# Interface edits in a minibinder against an MpsC domain protein

The starting design was a 63-residue, three-helix minibinder, modelled against a mostly helical face of its target, the Na+-translocating membrane potential-generating system MpsC domain-containing protein from Bacillota.

Target sequence: MQSSKRRLEAELSEAFIKLQRELIGRGPQETRTYIVEDMVIARFKGVLTVEEKHLVEHETGRQLVKKMRQVLREMYSTNIEEIVEKHTKCKVLSSHSDISTKMGERMEVFVLDRNLEKCLE

Starting binder sequence: MYEEILAFLKQHPEFLPVFIAMYNRAMAENRASHSKKAEERKSLWVQFLERAVKDMKEYVAAQ

Modelled complex:
Amino acid sequence: MQSSKRRLEAELSEAFIKLQRELIGRGPQETRTYIVEDMVIARFKGVLTVEEKHLVEHETGRQLVKKMRQVLREMYSTNIEEIVEKHTKCKVLSSHSDISTKMGERMEVFVLDRNLEKCLE
Amino acid sequence: MYEEILAFLKQHPEFLPVFIAMYNRAMAENRASHSKKAEERKSLWVQFLERAVKDMKEYVAAQ
């Protein structure tokens, strides 16, 4: 039987994929979610479009892609934080996001108001 | 934050054709995902790209 932690990690991954499809129109190739202490950490792979992959071949194009993705992420900041709060029953105190254009990967970290990992033991 | 993207595109107009291609693909994917009302239910991605393409076309026309 899967642990409560592993079940919640899977639920969060599914919710993140669904949100990305609803708001962006496409999902990532892979999503991995980890609950570590008071944090939810999510990795999204395969997030760049064909056109973005072309742009990142140039340094100025890479900078444009990073800025564009930052703006987009801020547009759904509340939505994704609400997903985390709904599933964890914790309050999100802060969130942190960045994209690597080298591998087309996005990392998300959500800091929670309690040690969720211990709560799930 | 949108204004930072627009400013960047104004300094690098050579990227406008790639942005238009991104917009066209995003619109095609949005229509394939929804019924005849796809244009009424645009994703955030489509909305963002549409705004950028529109504003850049207006900027270029004013130069």

Every structure here was predicted, and every statement about binding was inferred from those models without measurement.

The binder's Ile5, Phe8, Phe15, Phe19 and Phe48 covered a hydrophobic strip formed by the target's Leu55, Leu64, Met68 and Val71. Binder Leu44 and Trp45 lay by target Leu23 and Ile24, while binder Arg25 formed a salt bridge with target Glu51. Each mutant was built on and compared with the best design so far, called the template.

## Phe15Ile and Phe19Leu

With Phe15Ile and Phe19Leu, predicted binding was about the same, and the template stayed. In helix 2, Phe15 had touched target Leu55, Thr60, Gly61 and Leu64, whereas isoleucine reached only Leu64. Leu19 lost target Leu64 and only grazed Met68. A new salt bridge from binder Glu29 to target Arg26 may have offset the reduced packing.

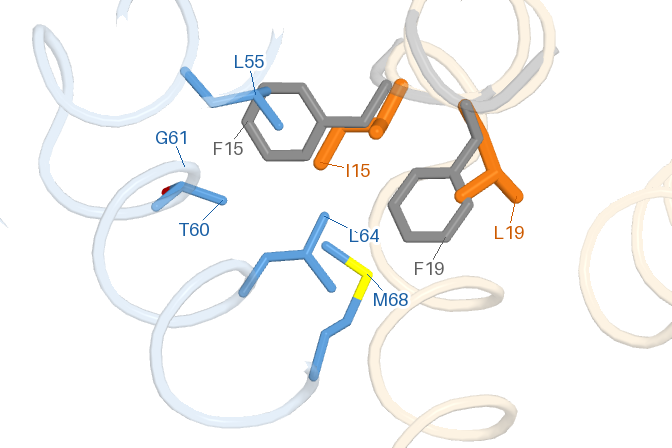
Phe15Ile and Phe19Leu, with old side chains in gray, new ones in orange, and target Leu55, Thr60, Gly61, Leu64 and Met68 in blue. Dashes in these pictures mark polar contacts in a single prediction; the text follows the consensus of the predictions, so the two can differ.

## Met1Gly

The Met1Gly mutant was expected to be a far stronger binder and became the template. The N-terminal methionine had rested against target Gln70, Val71 and Glu74. Glycine scarcely reached Val71, and binder Phe48 lost that contact too. These losses did not explain the gain, though a bulky terminal residue may have fitted awkwardly.

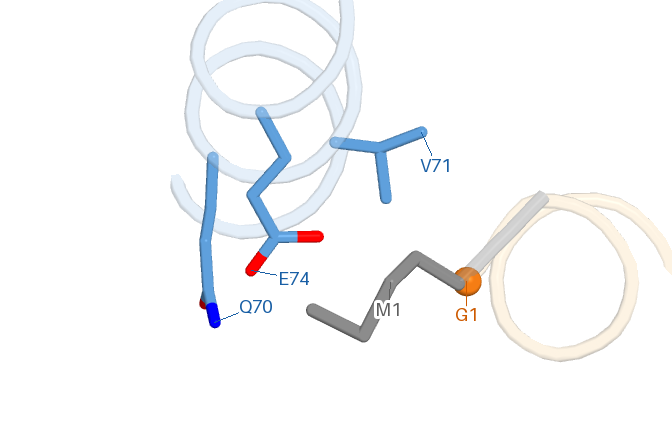
Met1Gly beside target Gln70, Val71 and Glu74.

## Tyr2Gln

Tyr2Gln left expected binding essentially unchanged and was not kept. Both side chains, early in helix 1, only brushed target Val71. Some packing shifted elsewhere, but this position seemed to contribute little.

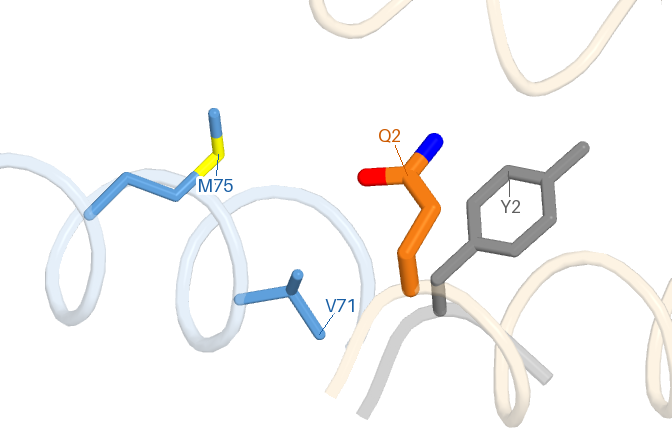
Tyr2Gln with target Val71 and Met75.

## Glu4Arg and Trp45Ala

Glu4Arg with Trp45Ala was expected to give a far weaker binder and was dropped. Glu4 in helix 1 had paired with target Lys67, and Trp45 in helix 3 had contacted target Ile24, Thr49, Met68 and Leu72. The mutant adopted a different pose, with Arg4 paired to target Glu117 and Ala45 hardly touching target Asp38 and Val111. Either the charge reversal or the missing ring could have undermined the original fit.

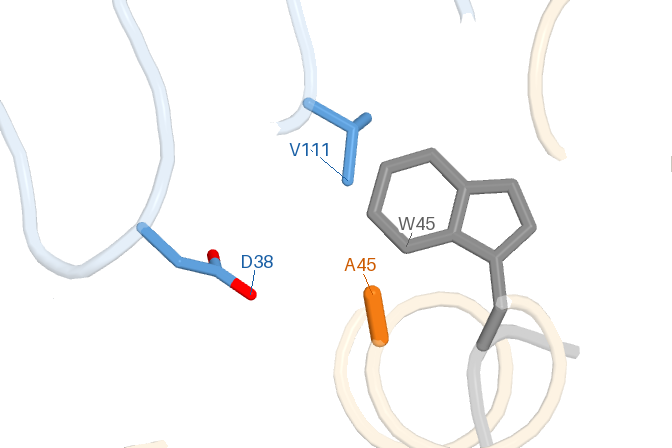
Trp45Ala near target Asp38 and Val111, with the old binder laid onto the new pose.

## Phe15Lys

A far weaker binder was predicted for Phe15Lys, so phenylalanine stayed. Lysine made only glancing contact with target Leu55, Thr60, Gly61 and Leu64, where the ring had packed. A flexible, charged side chain probably suited this largely nonpolar patch poorly.

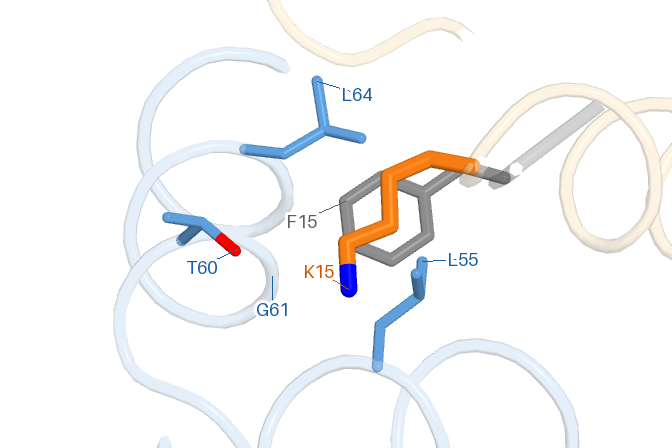
Phe15Lys against target Leu55, Thr60, Gly61 and Leu64.

## Ser33Arg and Trp45Phe

Together, Ser33Arg and Trp45Phe were expected to make a stronger binder, and both entered the template. Ser33 in helix 2 had lacked a steady partner, while the longer arginine lay against target Arg21. Phe45 kept tryptophan's backbone hydrogen bond to target Leu23 and its packing with Ile24, Thr49 and Leu72, but lost Met68. Neither edit could be credited alone.

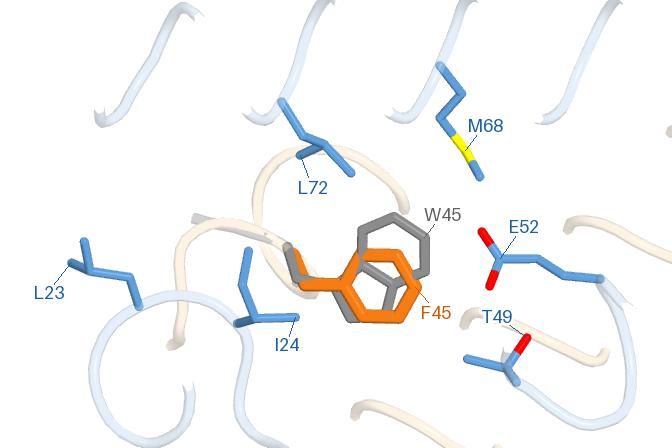
Trp45Phe among target Leu23, Ile24, Thr49, Met68 and Leu72.

## Phe15Val and Leu44Ile

The mutant carrying Phe15Val and Leu44Ile was expected to be a much weaker binder and was set aside. Of the ring's target partners, Val15 retained only Leu64. In helix 3, Ile44 still touched target Leu23 and Met75 but lost the backbone hydrogen bond to Leu23. Both new residues branch at the beta carbon, which helices tolerate less well, so either might have contributed.

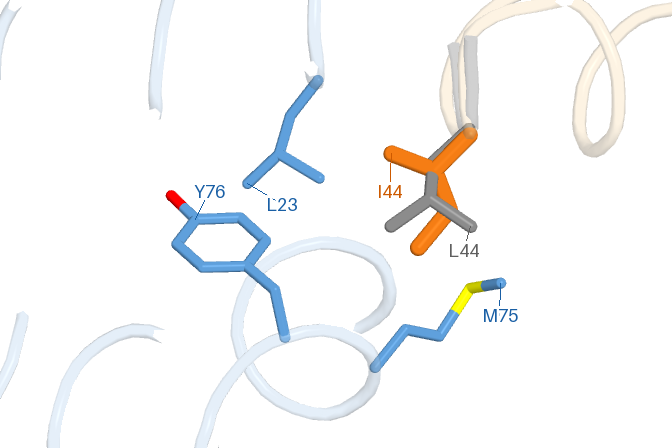
Leu44Ile beside target Leu23, Met75 and Tyr76.

## Ile5Leu and Phe48Leu

Ile5Leu plus Phe48Leu yielded a stronger predicted binder, which became the template. In helix 1, Leu5 kept isoleucine's contacts with target Lys67, Met68 and Val71. In helix 3, Leu48 exchanged target Met68 for Val71 while holding Leu72 and Met75. Binder Leu9 now reached target Leu64, and the backbone hydrogen bond of binder Phe45 moved from target Leu23 to Ile24. The pair may have let the helices settle more comfortably.

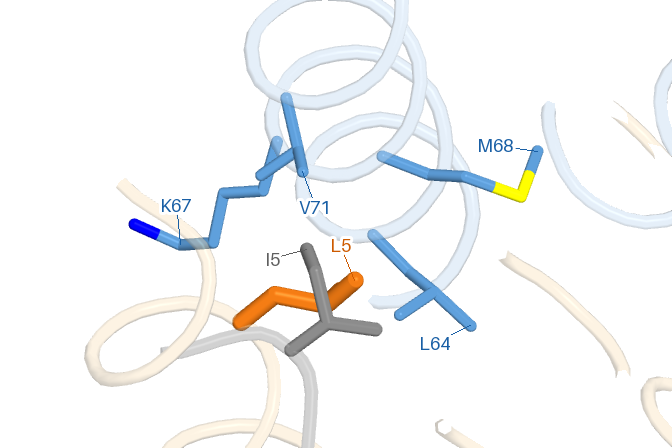
Ile5Leu with target Leu64, Lys67, Met68 and Val71.

## Phe15Gln and Leu44Trp

Phe15Gln and Leu44Trp were expected to produce a far weaker binder, and neither was kept. Gln15 touched only target Thr60, giving up Leu55, Gly61 and Leu64. Trp44 preserved leucine's contacts and added target Asn79, while binder Glu29 lost a salt bridge to target Arg26. Lost hydrophobic cover at position 15 was a plausible cause, although tryptophan's bulk could also have mattered.

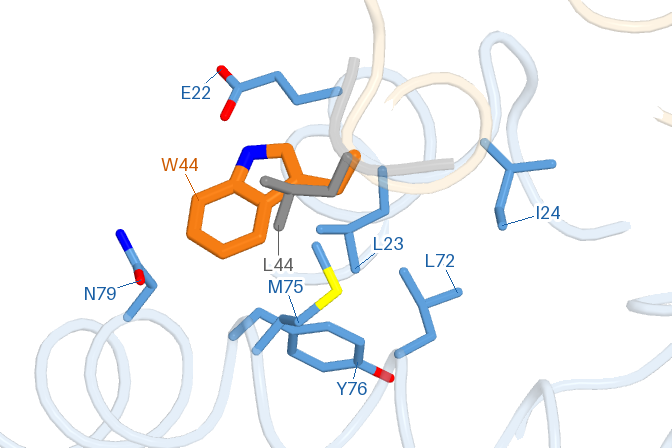
Leu44Trp among target Leu23, Met75, Tyr76 and Asn79.

## Leu9Lys and Met22His

With Leu9Lys and Met22His, the design was expected to be a far weaker binder, and the template stood. Leu9 in helix 1 had contacted target Leu64, and Met22 in helix 2 had contacted target Glu51 and Met68. The mutant could not be placed reliably, leaving its contacts unknown. Polar groups facing the hydrophobic strip may have been responsible.

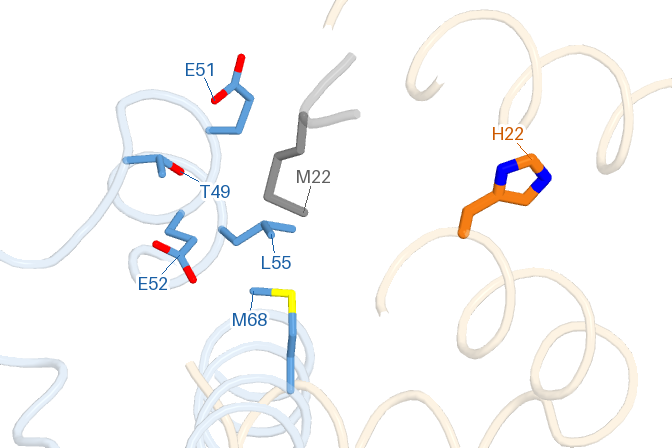
Met22His near target Glu51, Leu55 and Met68, with the mutant laid onto the template's pose.

## Met22Ser and Arg25Asp

Predictions for Met22Ser with Arg25Asp indicated a much weaker binder, and the pair was discarded. Ser22 kept target Glu51 but no longer reached Met68. One turn along helix 2, Asp25 replaced the salt bridge to target Glu51 with a contact between like charges. Binder Val18 also lost target Glu51 and Leu55. Repulsion and thinner packing could both have hurt.

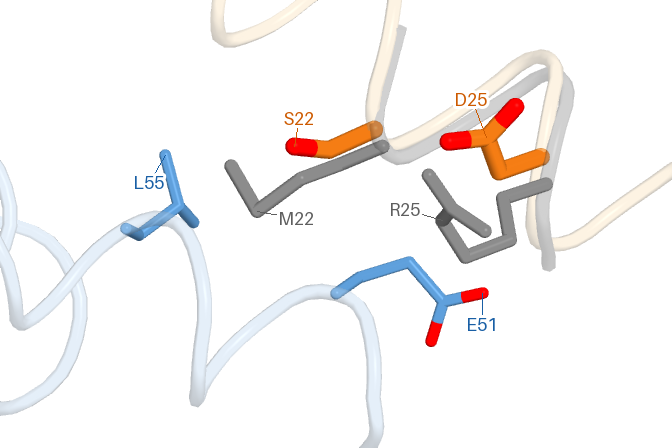
Met22Ser and Arg25Asp by target Glu51 and Leu55, with the old binder laid onto the new pose.

## Phe45Trp and Asp55Glu

Phe45Trp combined with Asp55Glu was expected to bind about as well as the template and was not adopted. Phe45 had packed only against target Thr49, and tryptophan added Glu52, Met68 and Leu72. Neither acidic residue at binder position 55, in helix 3, had a lasting target contact.

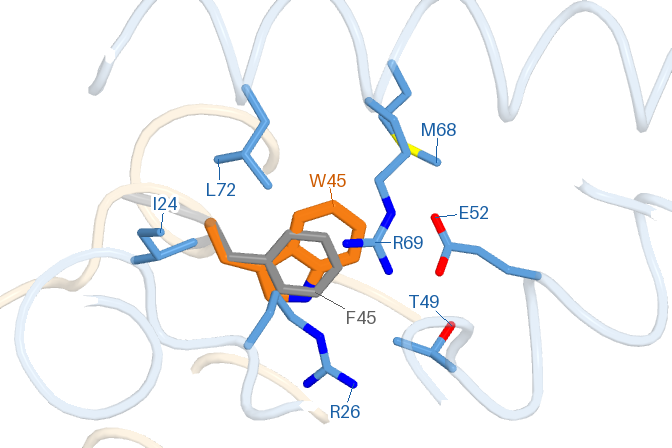
Phe45Trp in the double mutant, with target Ile24, Thr49, Glu52, Met68 and Leu72.

## Phe45Trp

Alone, Phe45Trp made no appreciable difference to predicted binding, so Phe45 remained. Tryptophan kept the backbone hydrogen bond to target Ile24 and the contact with Thr49, adding Arg26, Glu52, Met68, Arg69 and Leu72. The wider footprint brought no evident benefit, suggesting that either ring sufficed.

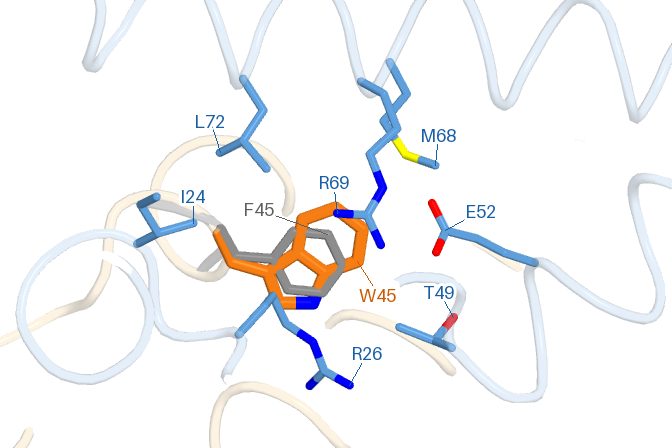
Phe45Trp among target Ile24, Arg26, Thr49, Glu52, Met68, Arg69 and Leu72.

## Phe8Tyr

The Phe8Tyr mutant was expected to be a comparable binder and was not carried forward. The helix 1 ring still lay against target Thr60, Gln63, Leu64 and Lys67, and gained a hydrogen bond to the Thr60 backbone. That bond may only have repaid the cost of taking the hydroxyl out of water.

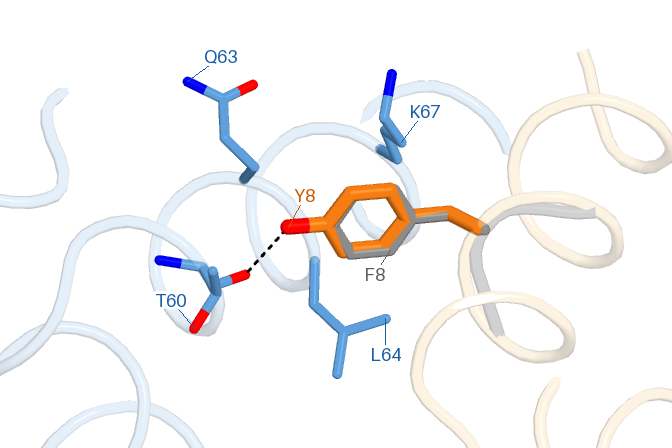
Phe8Tyr against target Thr60, Gln63, Leu64 and Lys67.

## Phe15Ser and Leu49Gly

A far weaker binder was expected from Phe15Ser with Leu49Gly, and both were dropped. Ser15 lost target Leu55 and Gly61 and merely skimmed Thr60 and Leu64. Leu49 had grazed target Met68, while glycine made no steady contact. Serine probably left the nonpolar patch uncovered, and glycine may have loosened helix 3.

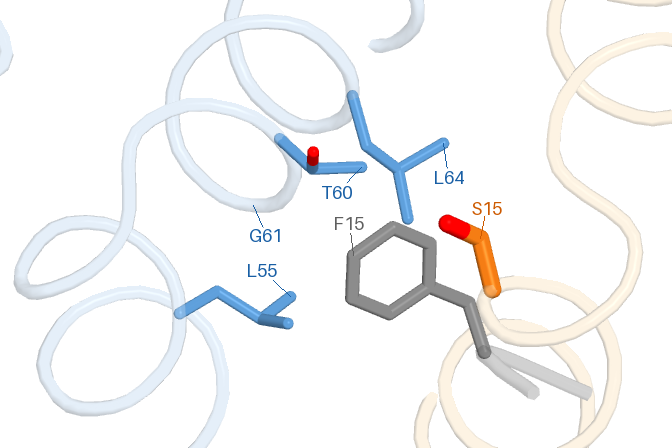
Phe15Ser with target Leu55, Thr60, Gly61 and Leu64.

## Leu48Trp

Leu48Trp was predicted to make a much weaker binder, so leucine stayed. Tryptophan lost target Val71 and Leu72, kept Met75 and gained Met68, while the backbone hydrogen bond of binder Phe45 returned to target Leu23. Since phenylalanine had been accommodated here earlier, the larger indole may have exceeded the available space.

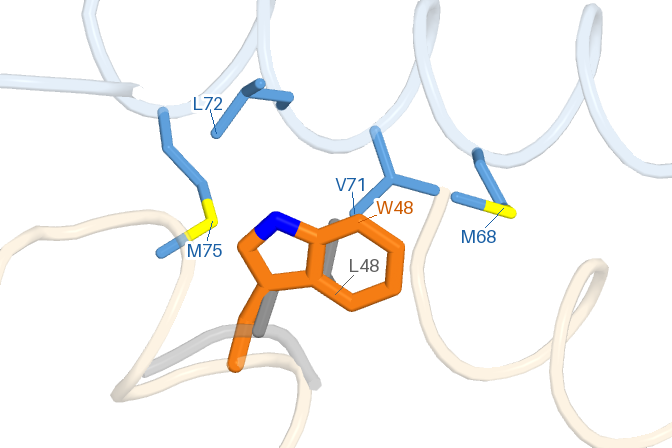
Leu48Trp beside target Met68, Val71, Leu72 and Met75.

## Arg33Tyr and Phe45Trp

Arg33Tyr with Phe45Trp left expected binding about level, and the template was retained. Arg33 had only brushed target Arg21 and Gly25 in this template, and tyrosine was similarly marginal at target Glu22. Trp45 again spread toward target Met68 and Leu72 without apparent advantage.

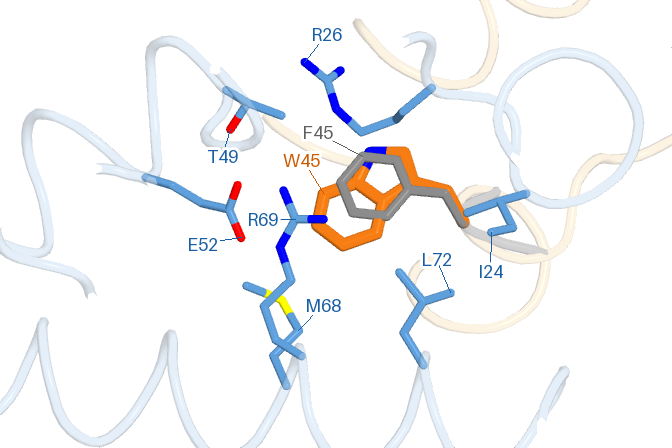
Phe45Trp with target Ile24, Arg26, Thr49, Met68 and Leu72.

## The final design and what the target favors

The best design carried Met1Gly, Ile5Leu, Ser33Arg, Trp45Phe and Phe48Leu. It had a confidently modelled interface and was expected to be a far stronger binder than the start.

Final binder sequence: GYEELLAFLKQHPEFLPVFIAMYNRAMAENRARHSKKAEERKSLFVQLLERAVKDMKEYVAAQ

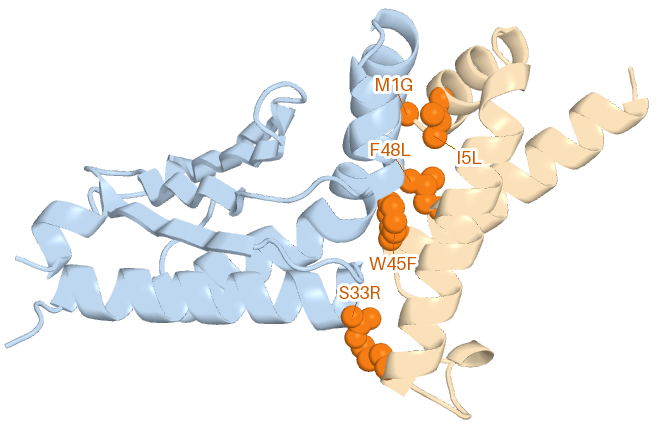
The final complex, with the target pale blue, the binder pale orange and side chains that differ from the start as orange spheres.

The predictions favored hydrophobic side chains at binder positions 5, 8, 9, 15, 19, 22 and 48, covering target Leu55, Leu64, Met68, Val71, Leu72 and Met75. Phenylalanine suited position 15, with isoleucine tolerated in one pairing, and leucines suited 5 and 48 together. Either tested aromatic served at 8 and 45, and glycine was preferred to methionine at position 1. Around this core, binder Leu44 and Phe45 made backbone hydrogen bonds to target Leu23 and Ile24, and binder Arg25 and Glu29 paired with target Glu51 and Arg26.

The models argued most directly against lysine at binder position 15 and tryptophan at 48. Paired edits also cautioned against small or polar residues in the core, isoleucine at 44, glycine within helix 3, and charge reversals facing target Glu51 or Lys67. Extra contacts alone did not ensure stronger predicted binding, which seemed to depend more on nonpolar side chains sized to fit.